A lone histidine sits among methionines, leucines and alanines on the helical face of this target, a DUF3231 family protein from the Terrabacteria group (the sequence may be just one domain of it). The binder was a 91-residue minibinder. All the structures and binding outcomes described here came from computation, and none was measured.

Target sequence: MGILSGKPEDEPLHFGEVFGIWTHLLTNNGLIAAYQTFSNHVGDVDLKKHIDESIQGMKEENLQLEKLFKTNGIGLPPAPPERPQANLEEIPVGARFSDPEISAALSLDVAKGLVACSQVMGQSIREDVAMMYGQFHMKKALFGAKMLLVY

Starting binder sequence: GVLERLEANPALQFLAQLAIDNARRTKSKLVKSLRVMAMFAVLAGAEGKFTKDDTKDMREYLKELGFSDDEIDETVDYLKDFLRKEGVPVQ

Predicted complex (target, then binder):
């Protein structure tokens, strides 16, 4: 069996793993809603694509993390309501986020997400948690590199 | 090395530097391998491909971290498979 097996263990999640994962879910829940708002505000097509891709990526992470918590009997953090699609022309000009503001928030959140993924991965006792966060980490690193080349 | 190849983009250089610094501090070979894979994922995203030279560089980094040839093969193959699934050309 190799170093990357990621085999599930019989032991429960330890407190550090629970805290890291719970916090990640809470953060993703808030960012999904915020980024749905950004998607309505953004003018640049490529930036909108990156925002929408980020939403999808966080939802995919949440599906895996929520399944893990469910099988370990751990309650989910709260989530704000999702934001529906809206027409840009219905948003008053003075209330709109600008593309530079959205791009900066995305860049910062990608950097924060990389640190958080690496931290949970490094603190994990369970190899399946380390592998899951390693995959999140690699995917977020790849996304960040592609995004930063555009801007 | 890798950091020089990202010299023109300081944000990417910072992300790659953070990943390798964390890998050097970690005692777990599992976590070391995952962090090295993240550094090379940054490079692959920046270059749009993963070349034979990238494989050579990655193998050298893993050797510096004390990985055996079998562990290096496993780690490199895992990253290549990941990149293929993500649509990144792999030599």
């Amino acid at each position: 069996m190799g170093i990357l097996s990621g085999k599930p263990e019989d032991e429960p999640l330890h407190f550090g793993e629970v805290f890291g994962i719970w916090t990640h879910l809470l953060t993703n829940n808030g960012l999904i809603a915020a980024y749905q708002t950004f998607s309505n505000h953004v003018g640049d097509v490529d930036l909108k694509k990156h925002i929408d891709e980020s939403i999808q990526g966080m939802k995919e992470e949440n599906l895996q993390l929520e399944k893990l918590f469910k099988t370990n009997g751990i309650g989910l953090p709260p989530a704000p309501p999702e934001r529906p699609q809206a027409n840009l022309e219905e948003i008053p000009v003075g209330a709109r986020f600008s593309d530079p503001e959205i791009s900066a928030a995305l860049s910062l959140d990608v950097a924060k997400g990389l640190v958080a993924c690496s931290q949970v991965m490094g603190q994990s006792i369970r190899e399946d948690v380390a592998m899951m966060y390693g995959q999140f980490h690699m995917k977020k690193a790849l996304f960040g590199a592609k995004m930063l080349l555009v801007y | 090395g890798v950091l020089e190849r990202l010299e023109a983009n300081p944000a990417l250089q910072f992300l790659a530097q953070l990943a390798i610094d964390n890998a050097r501090r970690t005692k777990s070979k599992l976590v070391k391998s995952l962090r090295v894979m993240a550094m090379f994922a940054v490079l692959a995203g920046a270059e749009g491909k993963f070349t034979k030279d990238d494989t050579k560089d990655m193998r050298e980094y893993l050797k510096e971290l004390g990985f055996s040839d079998d562990e290096i093969d496993e780690t490199v193959d895992y990253l290549k498979d990941f990149l293929r699934k993500e649509g990144v050309p792999v030599q």

In the starting model, binder helix 3 lay across the target's M121, M131 and H137. Helix 2 covered the patch around target L114 and L148, while helix 5 reached from the target's N-terminal loop to its L142. Each round tested mutations on the working design, meaning the best binder up to that point.

Round 1 changed R to L at position 35, in helix 3. The arginine had hydrogen bonded to target S118, including its backbone, and rested against M121. The mutation was predicted to be roughly neutral and was not kept. Leucine retained only the M121 contact, which suggests that the bonds to S118 were dispensable in this background.

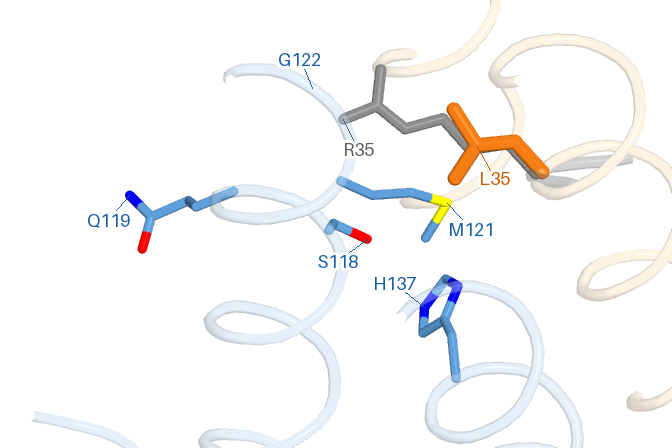
R to L at binder position 35 near target S118 and M121, with the old side chain in gray, the new one in orange and target residues in blue. The close-ups each come from a single predicted structure, whose polar contacts are dashed; only those that persist from model to model count as bonds in the text.

Round 2 tried L to R at position 34, where the leucine sat among target M121, A130, M131 and G134. Predicted affinity decreased sharply. Arginine reached all of these but A130, and several helix 5 contacts slipped. The likely cost was putting a charge in a greasy hollow with nothing to neutralize it.

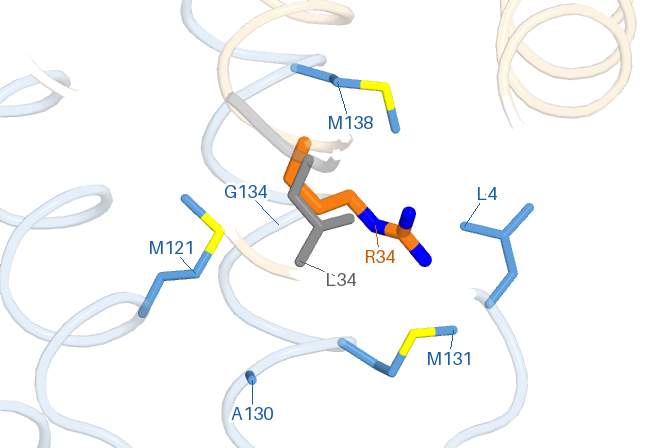
L to R at binder position 34, with target M121, A130, M131 and G134.

Round 3 went from R to H at position 35, again replacing the arginine that touched target S118 and M121. This was predicted to strengthen binding, and it became the working design. Histidine gave up the backbone bond but still hydrogen bonded to S118, and it lay against S118, M121 and H137. A compact polar ring may have fitted this spot more snugly.

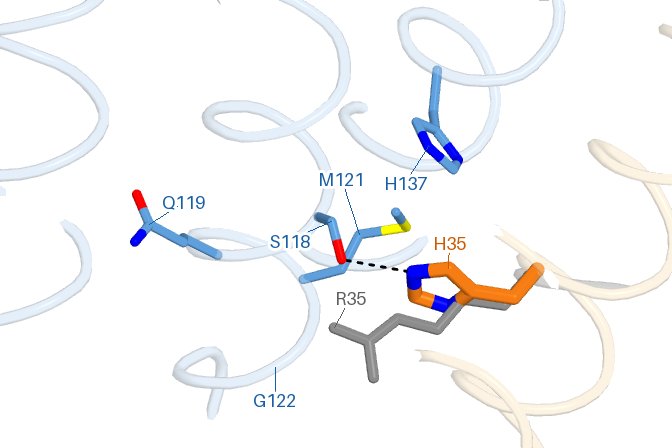
R to H at binder position 35, with target S118, M121 and H137.

Round 4 combined A to Q at position 11 with L to R at position 30. The alanine had touched target L148, and the leucine had contacted L4, E127 and M131. The pair was predicted to be beneficial, and both were carried forward. Q11 stayed on L148, while R30 kept M131 and formed a salt bridge with E127. Binder L34 picked up the contact with target L4. The new charge pair is a plausible explanation, though this round could not separate the two mutations.

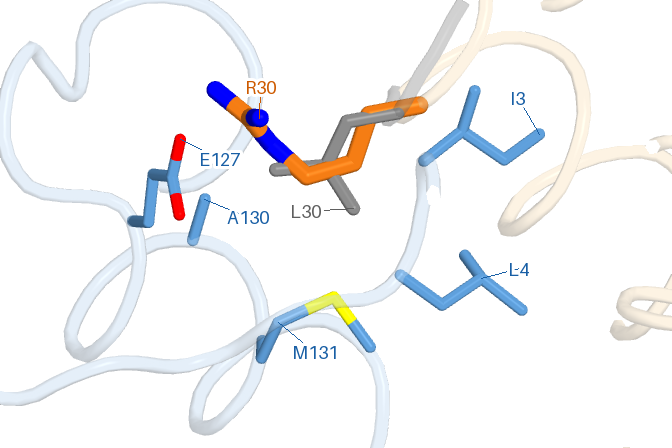
L to R at binder position 30, with target L4, E127 and M131.

Round 5 made the mutation H to R at position 35, where histidine was bonded to target S118 and touching M121 and H137. Predicted affinity increased, so arginine returned to the working design. It restored the bond to the S118 backbone. Elsewhere, binder L18 gained target A111 and L114, and the backbone of binder A19 bonded to H137, although binder L12 lost L149 and N22 lost its bond to S118. Since the opposite swap had helped in round 3, the preference here probably depended on the neighboring residues and on how helix 2 settled.

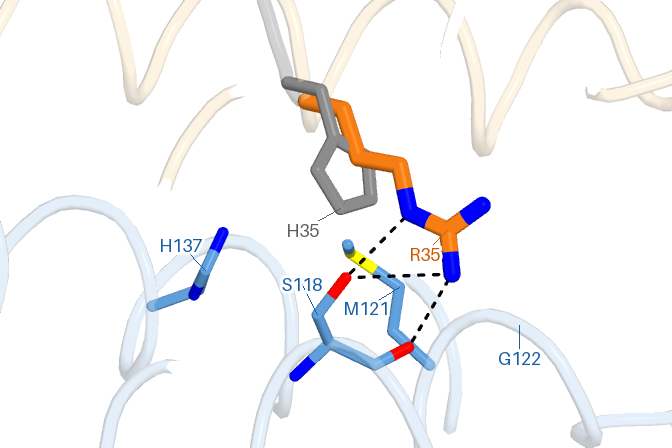
H to R at binder position 35, with target S118, M121 and H137.

Round 6 replaced Y with W at position 78, in helix 5. The tyrosine had nestled against target L4, M131 and M138 and hydrogen bonded to Q135. The mutation was predicted to be strongly deleterious and was dropped. Tryptophan touched the same residues without making the hydrogen bond, and binder A19 and D21 lost their bonds to H137 and S118. Tyrosine seemed to offer both the right ring size and a well-placed hydroxyl.

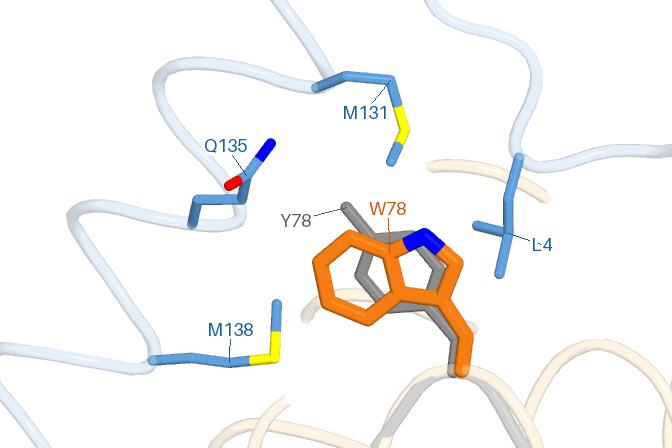
Y to W at binder position 78, with target L4, M131, Q135 and M138.

In round 7 the mutation was V to Y at position 42, whose valine rested on target A141. Binding was predicted to weaken considerably. Tyrosine kept A141 and reached L114, but binder L12, L15 and L18 each lost a contact. The large ring may have crowded helix 2 off its own patch.

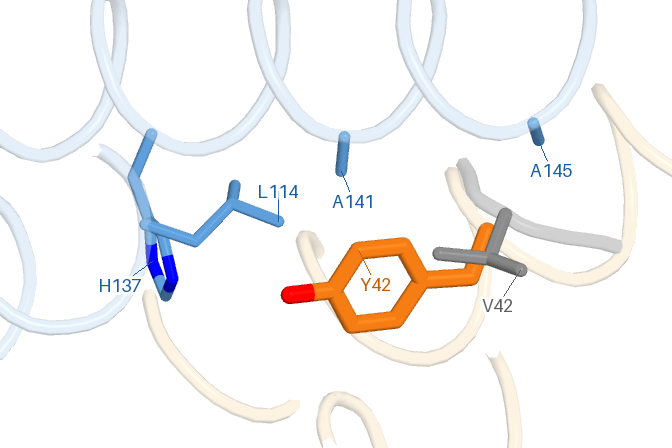
V to Y at binder position 42, with target L114 and A141.

Round 8 tested E to Y at position 71, where the glutamate leaned on target I3. Predicted affinity fell a long way. Tyrosine also touched I3, while binder L18, A19 and D21, far from the mutation, lost contacts. Nothing in the local contacts explained the drop.

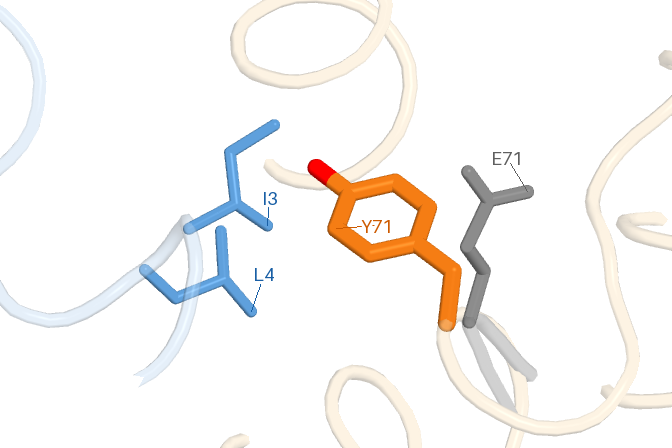
E to Y at binder position 71, with target I3 and L4.

Round 9 paired V to H at position 31 with V to I at position 42. V31 had covered target M121 and G122, and V42 had sat on A141. Together they were predicted to weaken binding greatly. H31 kept G122 and traded packing on M121 for a bond to its backbone, I42 stayed on A141, and binder L12 came away from A145 and L148. Both mutations added bulk opposite very small target residues, so either could have been responsible.

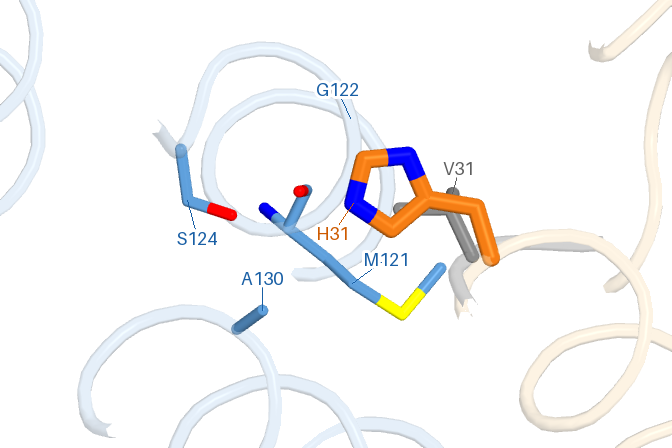
V to H at binder position 31, with target M121 and G122.

Round 10 brought E to K at position 74 and Y to Q at position 78. The glutamate had lain along target G2, I3 and L4, bonding to the backbone of the last two. The tyrosine had contacted L4, M131, Q135 and M138. The predicted effect was severely deleterious. K74 found no stable partner, Q78 only grazed M131, and binder R30 lost bonds that it had by then formed to the backbone of I3 and S5. Lysine cannot accept hydrogen bonds from backbone amides, and glutamine lacks a broad nonpolar face. The hold on the target's loop probably suffered, though the blame could not be divided.

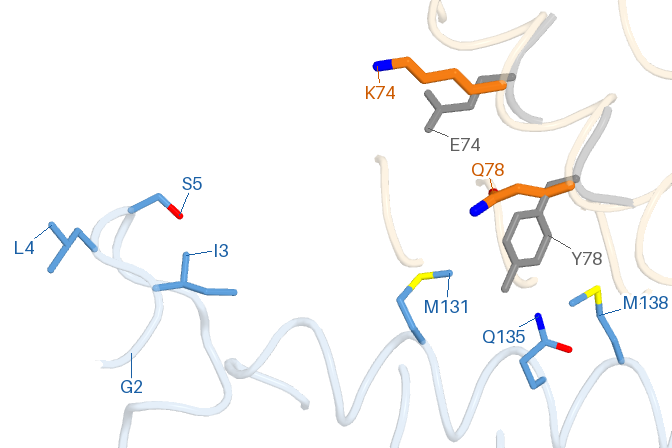
E to K at binder position 74 and Y to Q at position 78, with target G2, I3, L4, M131, Q135 and M138.

Round 11 changed A to V at position 38, which faced target H137 and M138. A large decrease in predicted affinity followed. Valine kept both contacts, but helix 2 rearranged: binder L12 and L18 lost partners, while F14 and L18 found new ones. There was probably little room for a branched side chain where the helices met so closely.

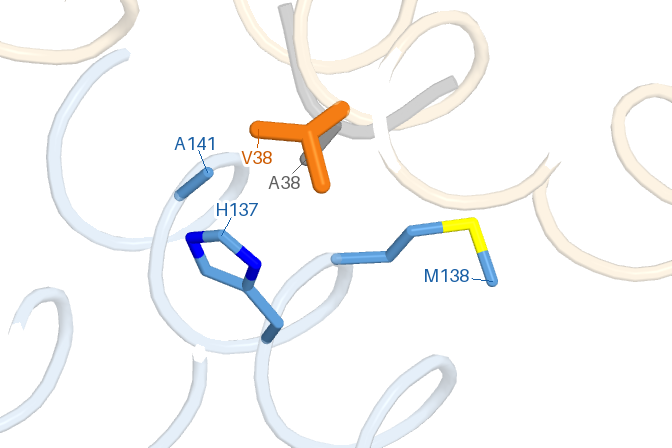
A to V at binder position 38, with target H137 and M138.

Round 12 introduced A to K at position 46, where the alanine only brushed target A145 and L149. This was predicted to weaken binding substantially. Lysine lay against L149 without gaining a charged partner, and binder L18 and A19 lost their contacts. A long, charged side chain may have been a poor match for this nonpolar corner.

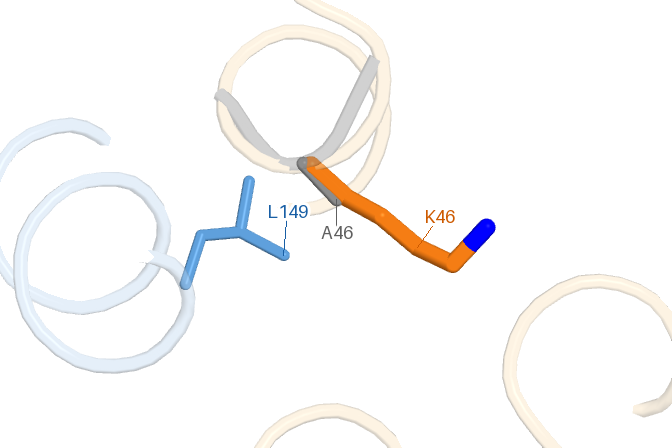
A to K at binder position 46, with target L149.

Round 13 made two mutations, L to S at position 15 and L to Y at position 83. L15 had spanned target L114, G144 and A145, and L83 had rested on L142. Predicted affinity dropped steeply. S15 made only glancing contact with L114, as did Y83 with L142. Serine was presumably too small and tyrosine the wrong shape, but their separate costs remained unknown.

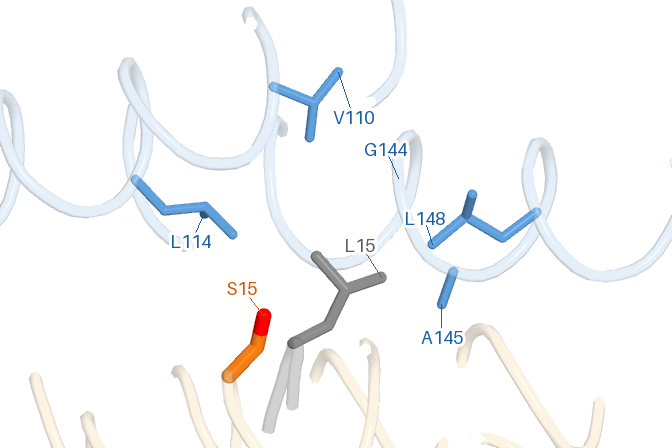
L to S at binder position 15, with target L114, G144 and A145.

Round 14 tried L to A at position 34, where leucine now touched target L4, M121, M131 and G134. The mutation was predicted to be highly deleterious. Alanine reached only M121, likely leaving a cavity. Taken with round 2, this suggested that the hollow needed a side chain both nonpolar and large enough to fill it.

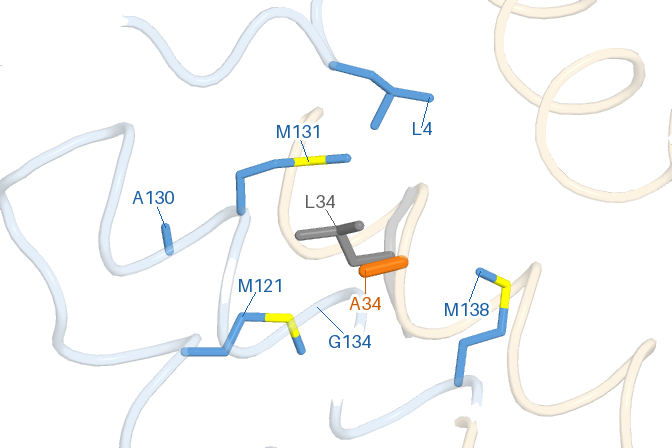
L to A at binder position 34, with target L4, M121, M131 and G134.

Round 15 swapped R for M at position 30. The arginine had paired with target E127, lain against M131 and bonded to the backbone of I3 and S5. Binding was predicted to be much weaker. Methionine touched L4 and E127 but made none of the polar interactions. This single mutation supported the idea that arginine's charged tip mattered, in keeping with round 4, though it left the contribution of Q11 unsettled.

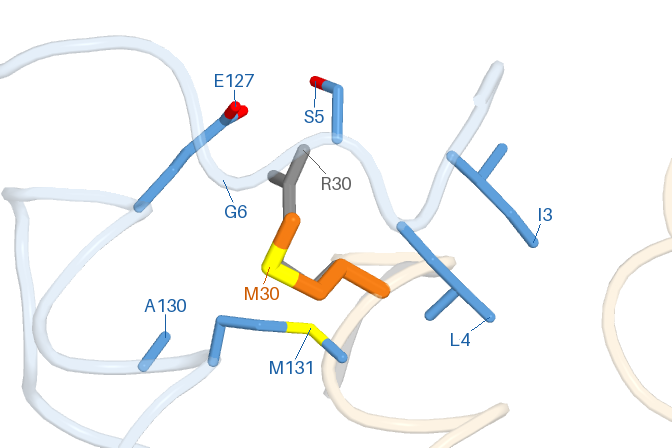
R to M at binder position 30, with target I3, L4, S5, E127 and M131.

Round 16 changed L to Y at position 12, where the leucine covered target A145 and L148. Predicted affinity decreased markedly. Tyrosine kept both contacts and added a hydrogen bond to the L149 backbone, while binder D21 let go of S118. The bigger ring may have shifted helix 2, but the contacts alone did not account for so large a loss.

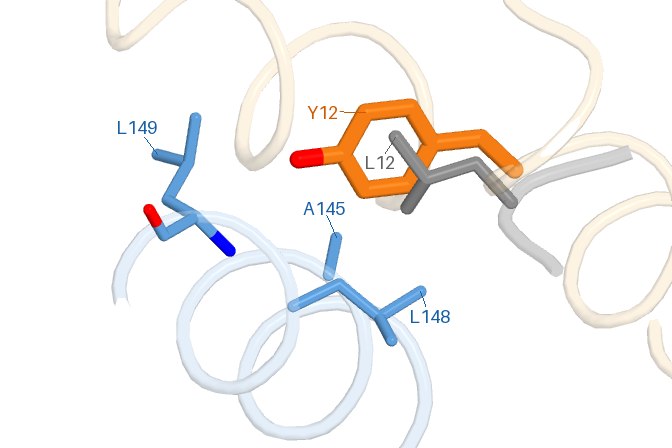
L to Y at binder position 12, with target A145, L148 and L149.

Round 17 tested V to E at position 88, a loop residue resting on target L142. It was predicted to weaken binding by a wide margin. Glutamate stayed on L142 and formed a salt bridge with K146, yet binder L18, A19 and D21 lost contacts. An exposed salt bridge may not have repaid the cost of placing a charge against leucine. The same distant contacts vanished after several unrelated mutations, so they may have marked a fragile part of the model more than any specific effect.

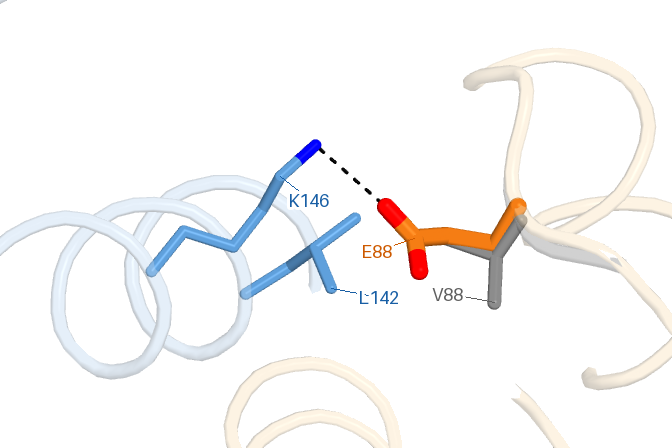
V to E at binder position 88, with target L142 and K146.

The best design overall was the one from round 5. It differed from the start only by A to Q at position 11 and L to R at position 30. Its modelled interface was confident, and it was predicted to bind far better than the starting binder.

Final binder sequence: GVLERLEANPQLQFLAQLAIDNARRTKSKRVKSLRVMAMFAVLAGAEGKFTKDDTKDMREYLKELGFSDDEIDETVDYLKDFLRKEGVPVQ

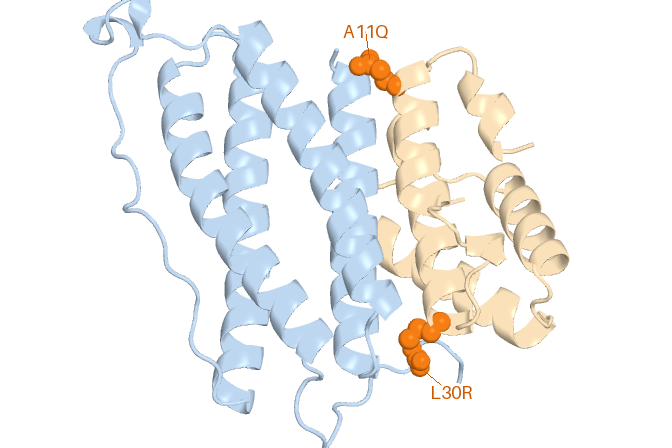
The whole final complex, with the target in pale blue, the binder in pale orange and the side chains that differ from the start as orange spheres.

For this target, the predictions favored a closely fitted nonpolar core with a few precise polar anchors. On the binder, that meant leucine at 34 among the target's methionines, alanine at 38 against H137 and M138, and valine at 42 over A141. Leucine at 12 and valine at 88 covered the outer hydrophobic patches. V31, L15 and L83 also fitted this pattern, although they were only changed in pairs.

The favored anchors were arginine at binder position 30, reaching target E127 and the N-terminal loop, and tyrosine at 78, packing on methionines while bonding to Q135. Glutamate at 74 gripped the same loop, but was never tested alone. Position 35, beside target S118, was more forgiving, with arginine preferred over histidine in the final background.

The predictions argued against shrinking or charging position 34, adding bulk at 12, 38, 42 or 78, and placing lysine at 46, tyrosine at 71 or glutamate at 88. They also gave little reason to chase an extra hydrogen bond or salt bridge at the edge if the existing packing suffered for it.